Q: The target is a Tox-PL-2 domain-containing protein from Chryseobacterium: MPSSFKKIYQCKEFATELMTRMTGQGMKGEMVALKSDTGYIWSETLGRNISTNGDHVGVKVGNMIYDNMFPKGVPYNQWLYDLGVGFPKMQPPIVTPF

The starting design is a 79-residue minibinder: SLSERRRQRRLRRRLLRLLRRLERRSSDEEAKAIIAHMIARLEARPDAINRSFRAQVEQLAGVDPEAYEEIRAVIRESQ

Folding the sequences together gives this model.
Amino acid sequence: MPSSFKKIYQCKEFATELMTRMTGQGMKGEMVALKSDTGYIWSETLGRNISTNGDHVGVKVGNMIYDNMFPKGVPYNQWLYDLGVGFPKMQPPIVTPF
Amino acid sequence: SLSERRRQRRLRRRLLRLLRRLERRSSDEEAKAIIAHMIARLEARPDAINRSFRAQVEQLAGVDPEAYEEIRAVIRESQ
């Protein structure tokens, strides 16, 4: 499998594992889900698609968000810009507190 | 510079016209999705013709080579 394909399918695993560890430590956060109706999510920073099924997810803690592509975190507004949130066909993010 | 900004606006307009035509013409759903994203970037952002955009053009080369070559030609002519 191509490495970019593996990373795309790992976004849920990364986010779920981080949420599980945080919940076990009594930490609070937000699961942020993205959905592109084009079936693709392109990262400006990485210069490639990070999703080919239109789905992506990250864990937001304060002003930072963590995902499988940026596991050390990036500012939330930078992540939104990087992934094309606000474009036609990109649904508004779905934010689920935990 | 003002001169560079004018050149970029002209290139943006040419690319949008071409991309819309290519999207309509393409029968490949993957190519259509890539082209639609390129259109969205150019419509939404004044600085959209950047390194990342050029990388996305290269991605199209393996999916719709004719579209790739037409886009590449327009970019090359603007330099």

Where do they meet?

A: The binder's second and third helices and the loop between them face the target's aromatic Y40, W42, Y81 and F87 and its acidic E44. All structures here are models, and effects on binding are predicted from them, not measured.

Q: Binder A40, in helix 2, rests against target F87. Is predicted binding better after A40M, or not?

A: It's worse. The candidate has no reliable placement on the target, perhaps because methionine needs more room than alanine's methyl group occupies.

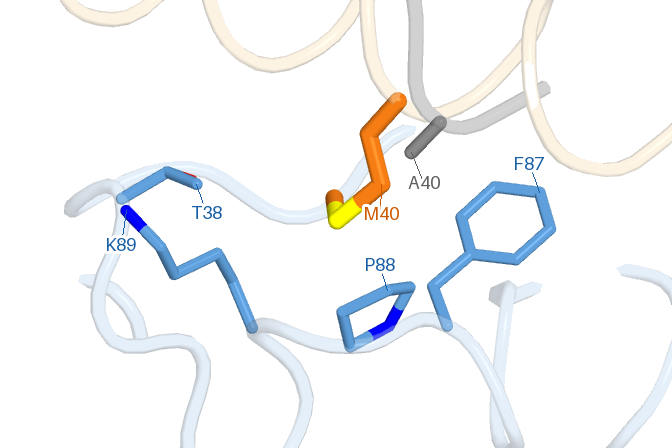
A40M is shown near target T38, F87, P88 and K89, with the old side chain gray, the new one orange and target residues blue. The close-ups each come from a single predicted structure, whose polar contacts are dashed; the discussion ignores those that don't recur across predictions.

Q: Binder E30 touches target Y40, while binder S52 hydrogen-bonds to target W42 and E44. Is binding impaired by E30N with S52L?

A: Yes, it is predicted to be impaired, and the new contacts are uncertain. Leucine lacks serine's hydrogen-bonding hydroxyl, a plausible cause, but either mutation could be responsible.

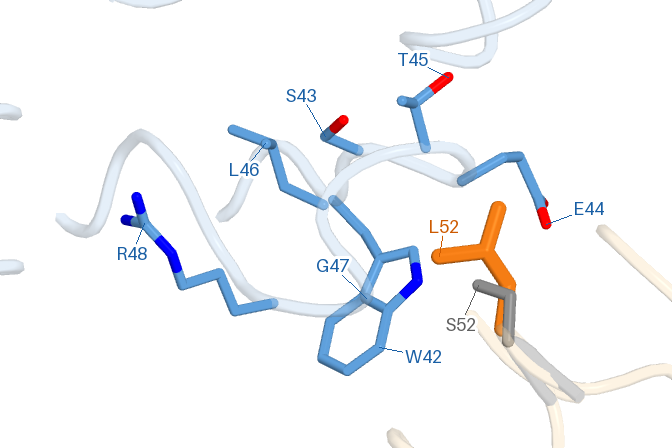
S52L is overlaid on the earlier design's pose, near target W42, S43 and E44.

Q: In the binder's loop, R45 forms a salt bridge with target E44, hydrogen-bonds to target Y81's backbone and lies against Y81 and F87. Does R45F undermine what the starting design does well?

A: Yes, it undermines predicted binding, leaving no clear arrangement. A phenyl ring might suit the aromatic neighbors, but it cannot supply arginine's polar contacts, which probably matters more.

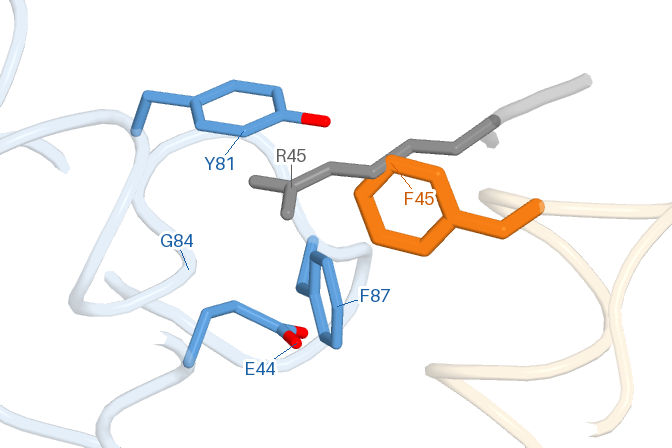
R45F is shown with target E44, Y81, G84 and F87.

Q: Back at binder A40, beside target F87, is computed binding lower or higher after A40I?

A: Lower, and the complex is poorly defined. Isoleucine branches close to the backbone and may hold the helix away from the ring.

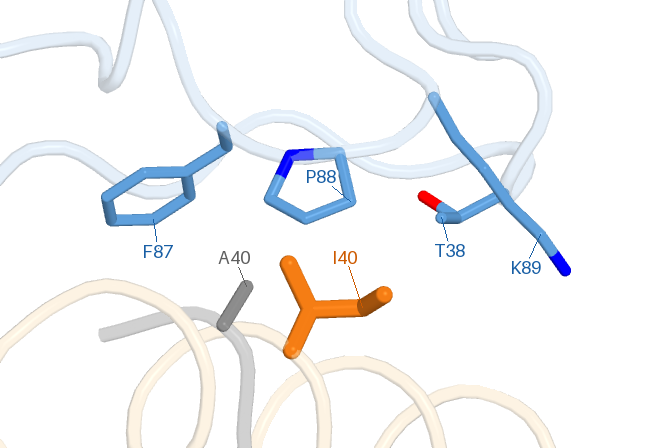
A40I is shown with target T38, F87, P88 and K89.

Q: Binder Q56, in helix 3, lies against target W42. I need a binder at least as good as the start. Does Q56L clear that bar?

A: No, it is predicted to fall short, with no dependable fit. Leucine is more hydrophobic, but glutamine's shape or polar amide may suit this spot better.

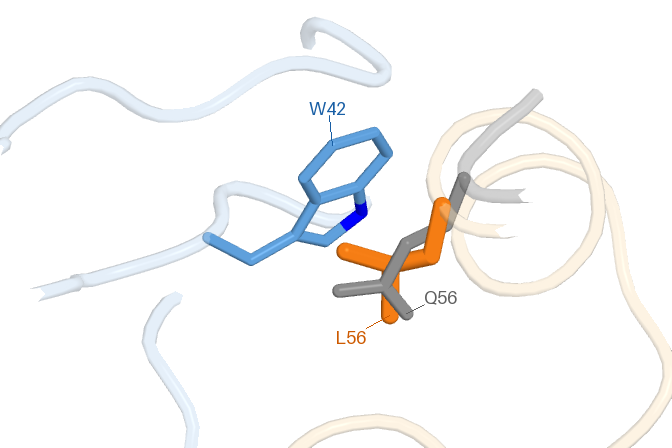
Q56L is overlaid on the earlier design's pose, beside target W42.

Q: Binder E29, in helix 2, has no consistent contact with the target. Is predicted binding better after E29P, or not?

A: Far better, yes, making this the best design so far. P29 only grazes target Y40, and binder R45 loses its salt bridge to target E44, so contacts don't explain the gain. Proline restricts the backbone and may steady the beginning of the helix.

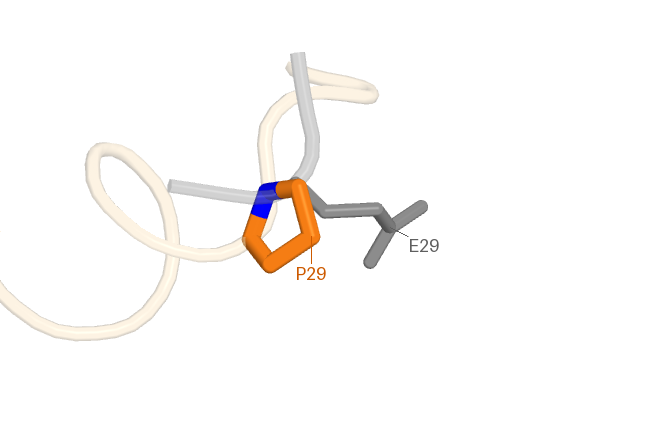
E29P is shown with no target residue close enough to draw.

Q: With P29 carried forward, take binder H37 in helix 2, which touches target W42 and F87. Is binding impaired by H37N?

A: Yes, severely in the prediction, and the binder's position becomes uncertain. The smaller asparagine may leave a packing gap that nothing else in this candidate fills.

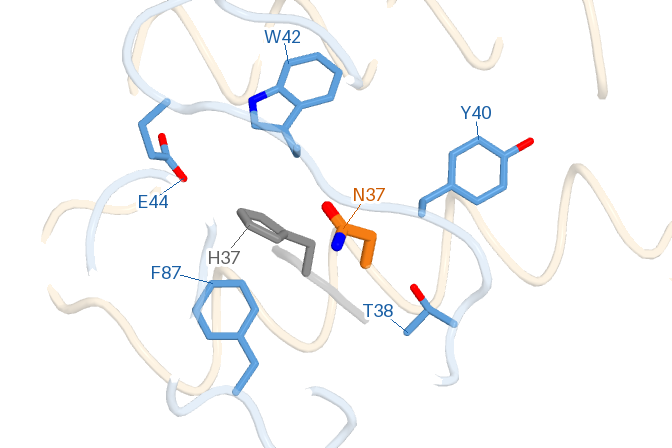
H37N is shown with target T38, Y40, W42, E44 and F87.

Q: Does H37E, at that same contact with target W42 and F87, undermine the best design so far?

A: Yes, it greatly undermines modelled binding, and no convincing complex emerges. Glutamate removes the ring and brings negative charge near target E44, and both could hurt.

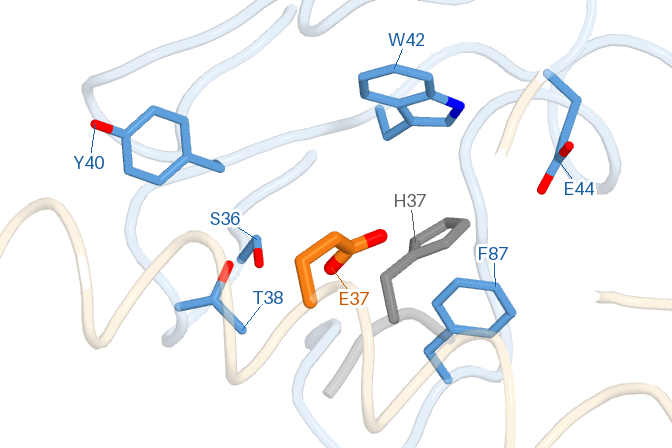
H37E is shown with target residues including W42, E44 and F87.

Q: Binder A33 sits against target T38 and Y40, and binder S52 hydrogen-bonds to target W42 and E44. Is predicted binding lower or higher after A33R with S52D?

A: Much lower, with the contacts unresolved. Arginine may crowd target Y40, and aspartate may repel target E44, but their effects can't be separated.

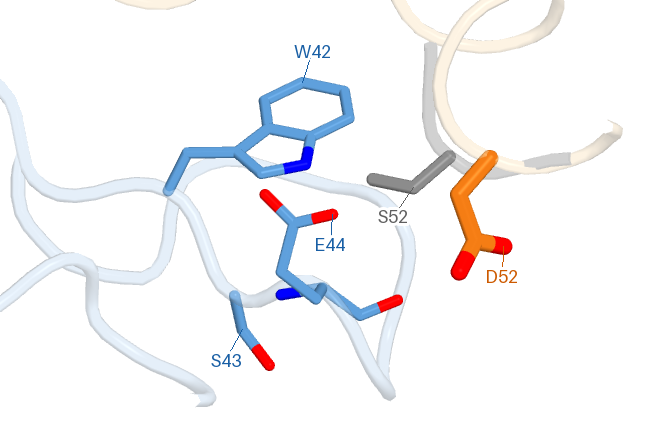
S52D is overlaid on the earlier design's pose, near target W42, S43 and E44.

Q: Binder A55, in helix 3, touches target W42. Does A55Y at least match the best design so far?

A: No, it falls far short in the prediction and finds no settled position. There is probably too little space for a second ring against that tryptophan.

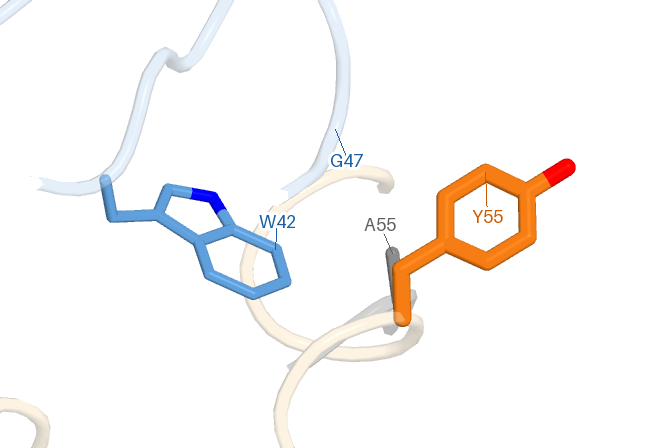
A55Y is shown with target W42 and G47.

Q: Binder A40 still meets target F87. With P29 present, is predicted binding better after A40I, or not?

A: It's far worse, again without a trustworthy fit. Whatever proline contributes, it apparently makes no room for isoleucine here.

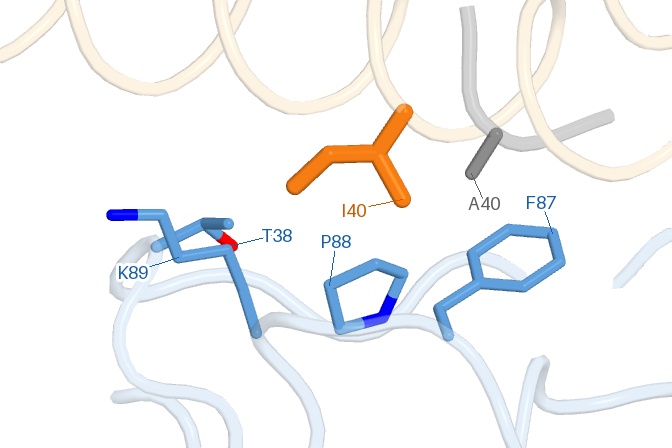
A40I is shown near target T38, F87, P88 and K89.

Q: Binder R41, in helix 2, forms a salt bridge with target E44. Is binding impaired by R41V?

A: Yes, predicted binding is badly impaired, and the interface is unclear. Valine cannot pair with the carboxylate, which may be especially costly now that binder R45 no longer does. It also favors helices less than arginine.

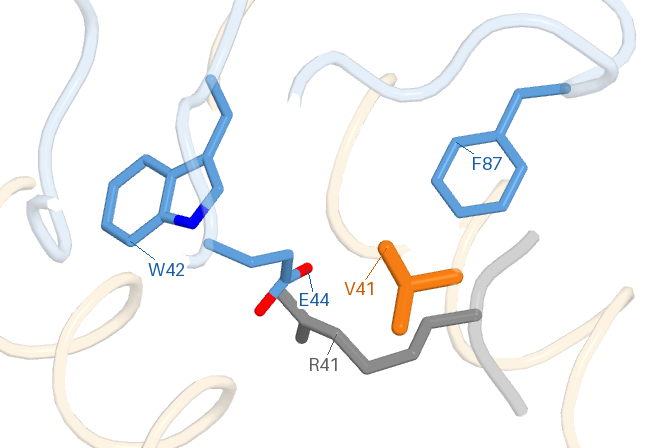
R41V is shown with target W42, E44 and F87.

Q: Binder K32, also in helix 2, makes no lasting target contact. Does K32R undermine what already works in the model?

A: No, it builds on it, improving predicted binding, so R32 joins P29 in the best design so far. Arginine keeps the positive charge and likewise has no regular partner on the target, so the contacts leave this gain unexplained.

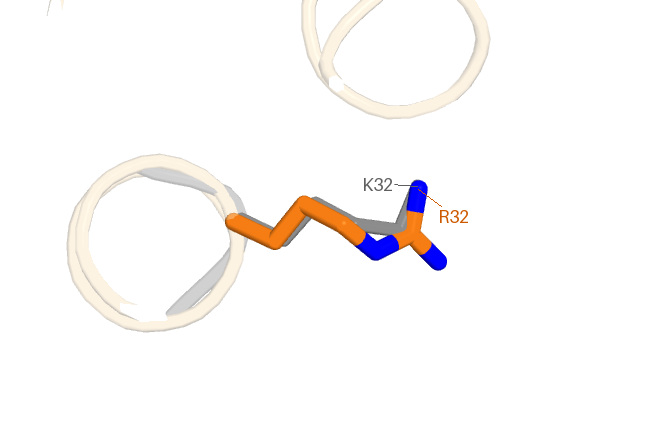
K32R is shown with no target residue near enough to draw.

Q: Binder R45 still hydrogen-bonds to target Y81's backbone and touches Y81 and F87, while binder A55 meets target W42. Is computed binding lower or higher after R45L with A55Y?

A: Much lower, with no reliable arrangement. Leucine cannot make that hydrogen bond, but A55Y was already very damaging alone, so R45L's share is unknown.

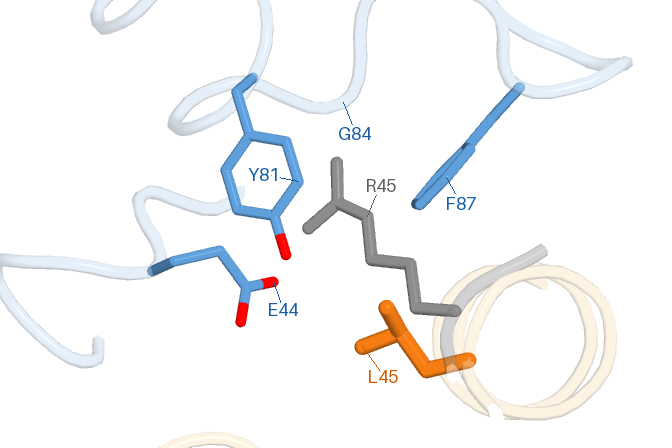
R45L is overlaid on the earlier design's pose, near target E44, Y81, G84 and F87.

Q: Binder I34, in helix 2, has no stable target contact, and binder H37 lies against target W42 and F87. Is a candidate with I34L and H37N at least as good as the best design so far?

A: Yes, it is predicted to surpass it, and both mutations are carried forward. L34 now rests on target W42, while N37 only brushes target W42, E44 and F87. Since H37N alone was very harmful, leucine may replace packing that histidine supplied. However, I34L has no candidate of its own, and binder R32 is also new since that earlier comparison.

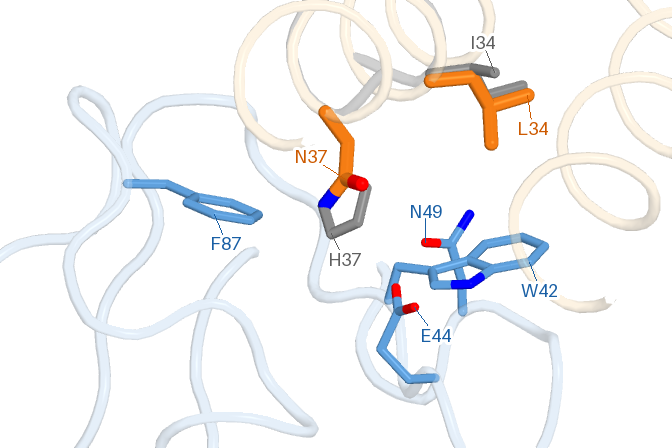
I34L and H37N are shown with target W42, E44, N49 and F87.

Q: Binder Q56 still touches target W42 in this new design. Is predicted binding better after Q56L, or not?

A: It's much worse, and the binder can't be placed with confidence. A loss in both settings suggests that leucine itself suits this position poorly.

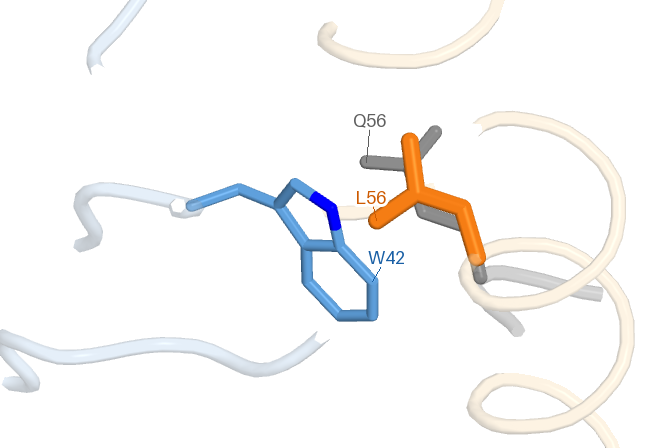
Q56L is laid onto the earlier design's pose, next to target W42.

Q: Binder S52, in helix 3, keeps its hydrogen bonds to target W42 and E44. Is binding impaired by S52F?

A: Yes, the predicted loss is large, and the geometry is uncertain. This time the serine changes alone, supporting the idea that its hydroxyl, its small size or both are needed.

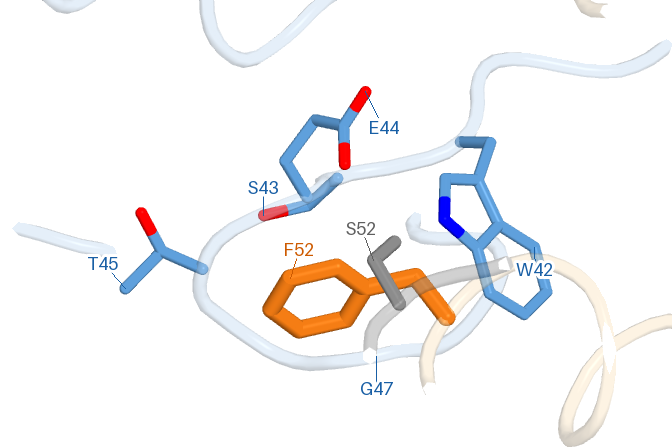
S52F is shown with target W42, S43, E44, T45 and G47.

Q: Does A40L, where the binder's alanine meets target F87, undermine the best design so far?

A: Yes, modelled binding drops sharply, with no well-defined complex. Leucine branches farther out than isoleucine, and methionine is unbranched, so bulk is the likely common problem.

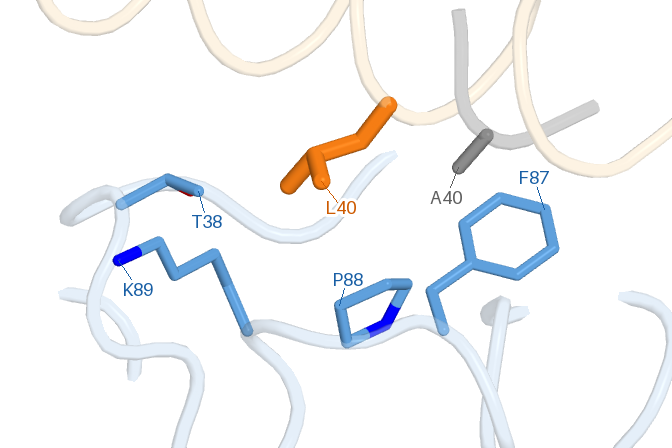
A40L is shown with target T38, F87, P88 and K89.

Q: At binder Q56, against target W42, is predicted binding lower or higher after Q56R?

A: Far lower. Arginine can stack on tryptophan, but no dependable arrangement appears here. As with leucine, it may fail to reproduce glutamine's fit as a neutral, polar side chain.

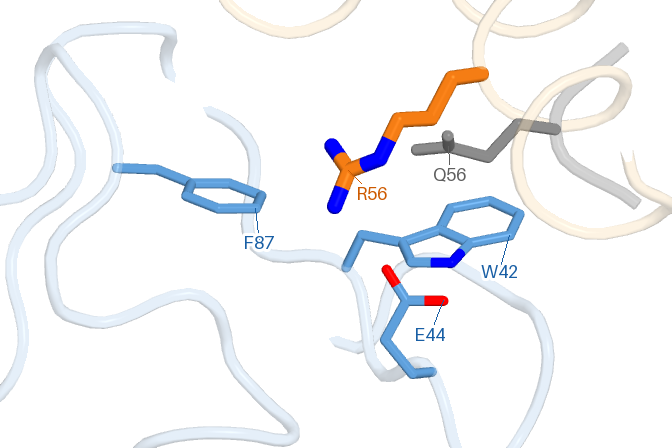
Q56R is shown with target W42, E44 and F87.

Q: Which design comes out best overall?

A: The one carrying E29P, K32R, I34L and H37N. It is predicted to bind far better than the start, and its interface is modelled with confidence.

Its sequence is: SLSERRRQRRLRRRLLRLLRRLERRSSDPEARALIANMIARLEARPDAINRSFRAQVEQLAGVDPEAYEEIRAVIRESQ

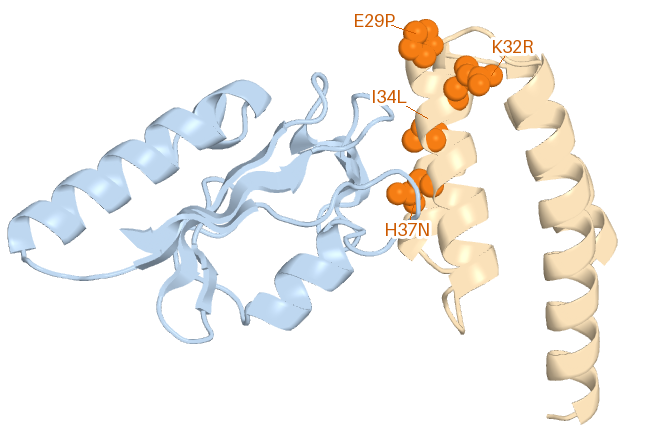
The whole final complex is shown with the target pale blue, the binder pale orange and side chains that differ from the start as orange spheres.

Q: What does this target want from a binder?

A: The predictions favor close packing around its aromatic residues, supported by specific polar contacts. Target W42 is covered by binder L34, A55, Q56 and Q59, target Y40 by binder E30 and A33, and target F87 by binder A40, R41 and R45.

On the binder, they favor small alanines at 40 and 55, glutamine at 56, and serine at 52 for hydrogen bonds to target W42 and E44. Arginine suits 41, pairing with target E44, and 45, reaching target Y81's backbone. Proline at 29 and arginine at 32 help with little or no direct contact, while asparagine at 37 succeeds only in the design that also has leucine at 34.

They argue against adding bulk at binder positions 40, 52 or 55, putting glutamate at 37, and trading the polar residues at 41, 45 or 56 for hydrophobic ones, however aromatic the target's surface is.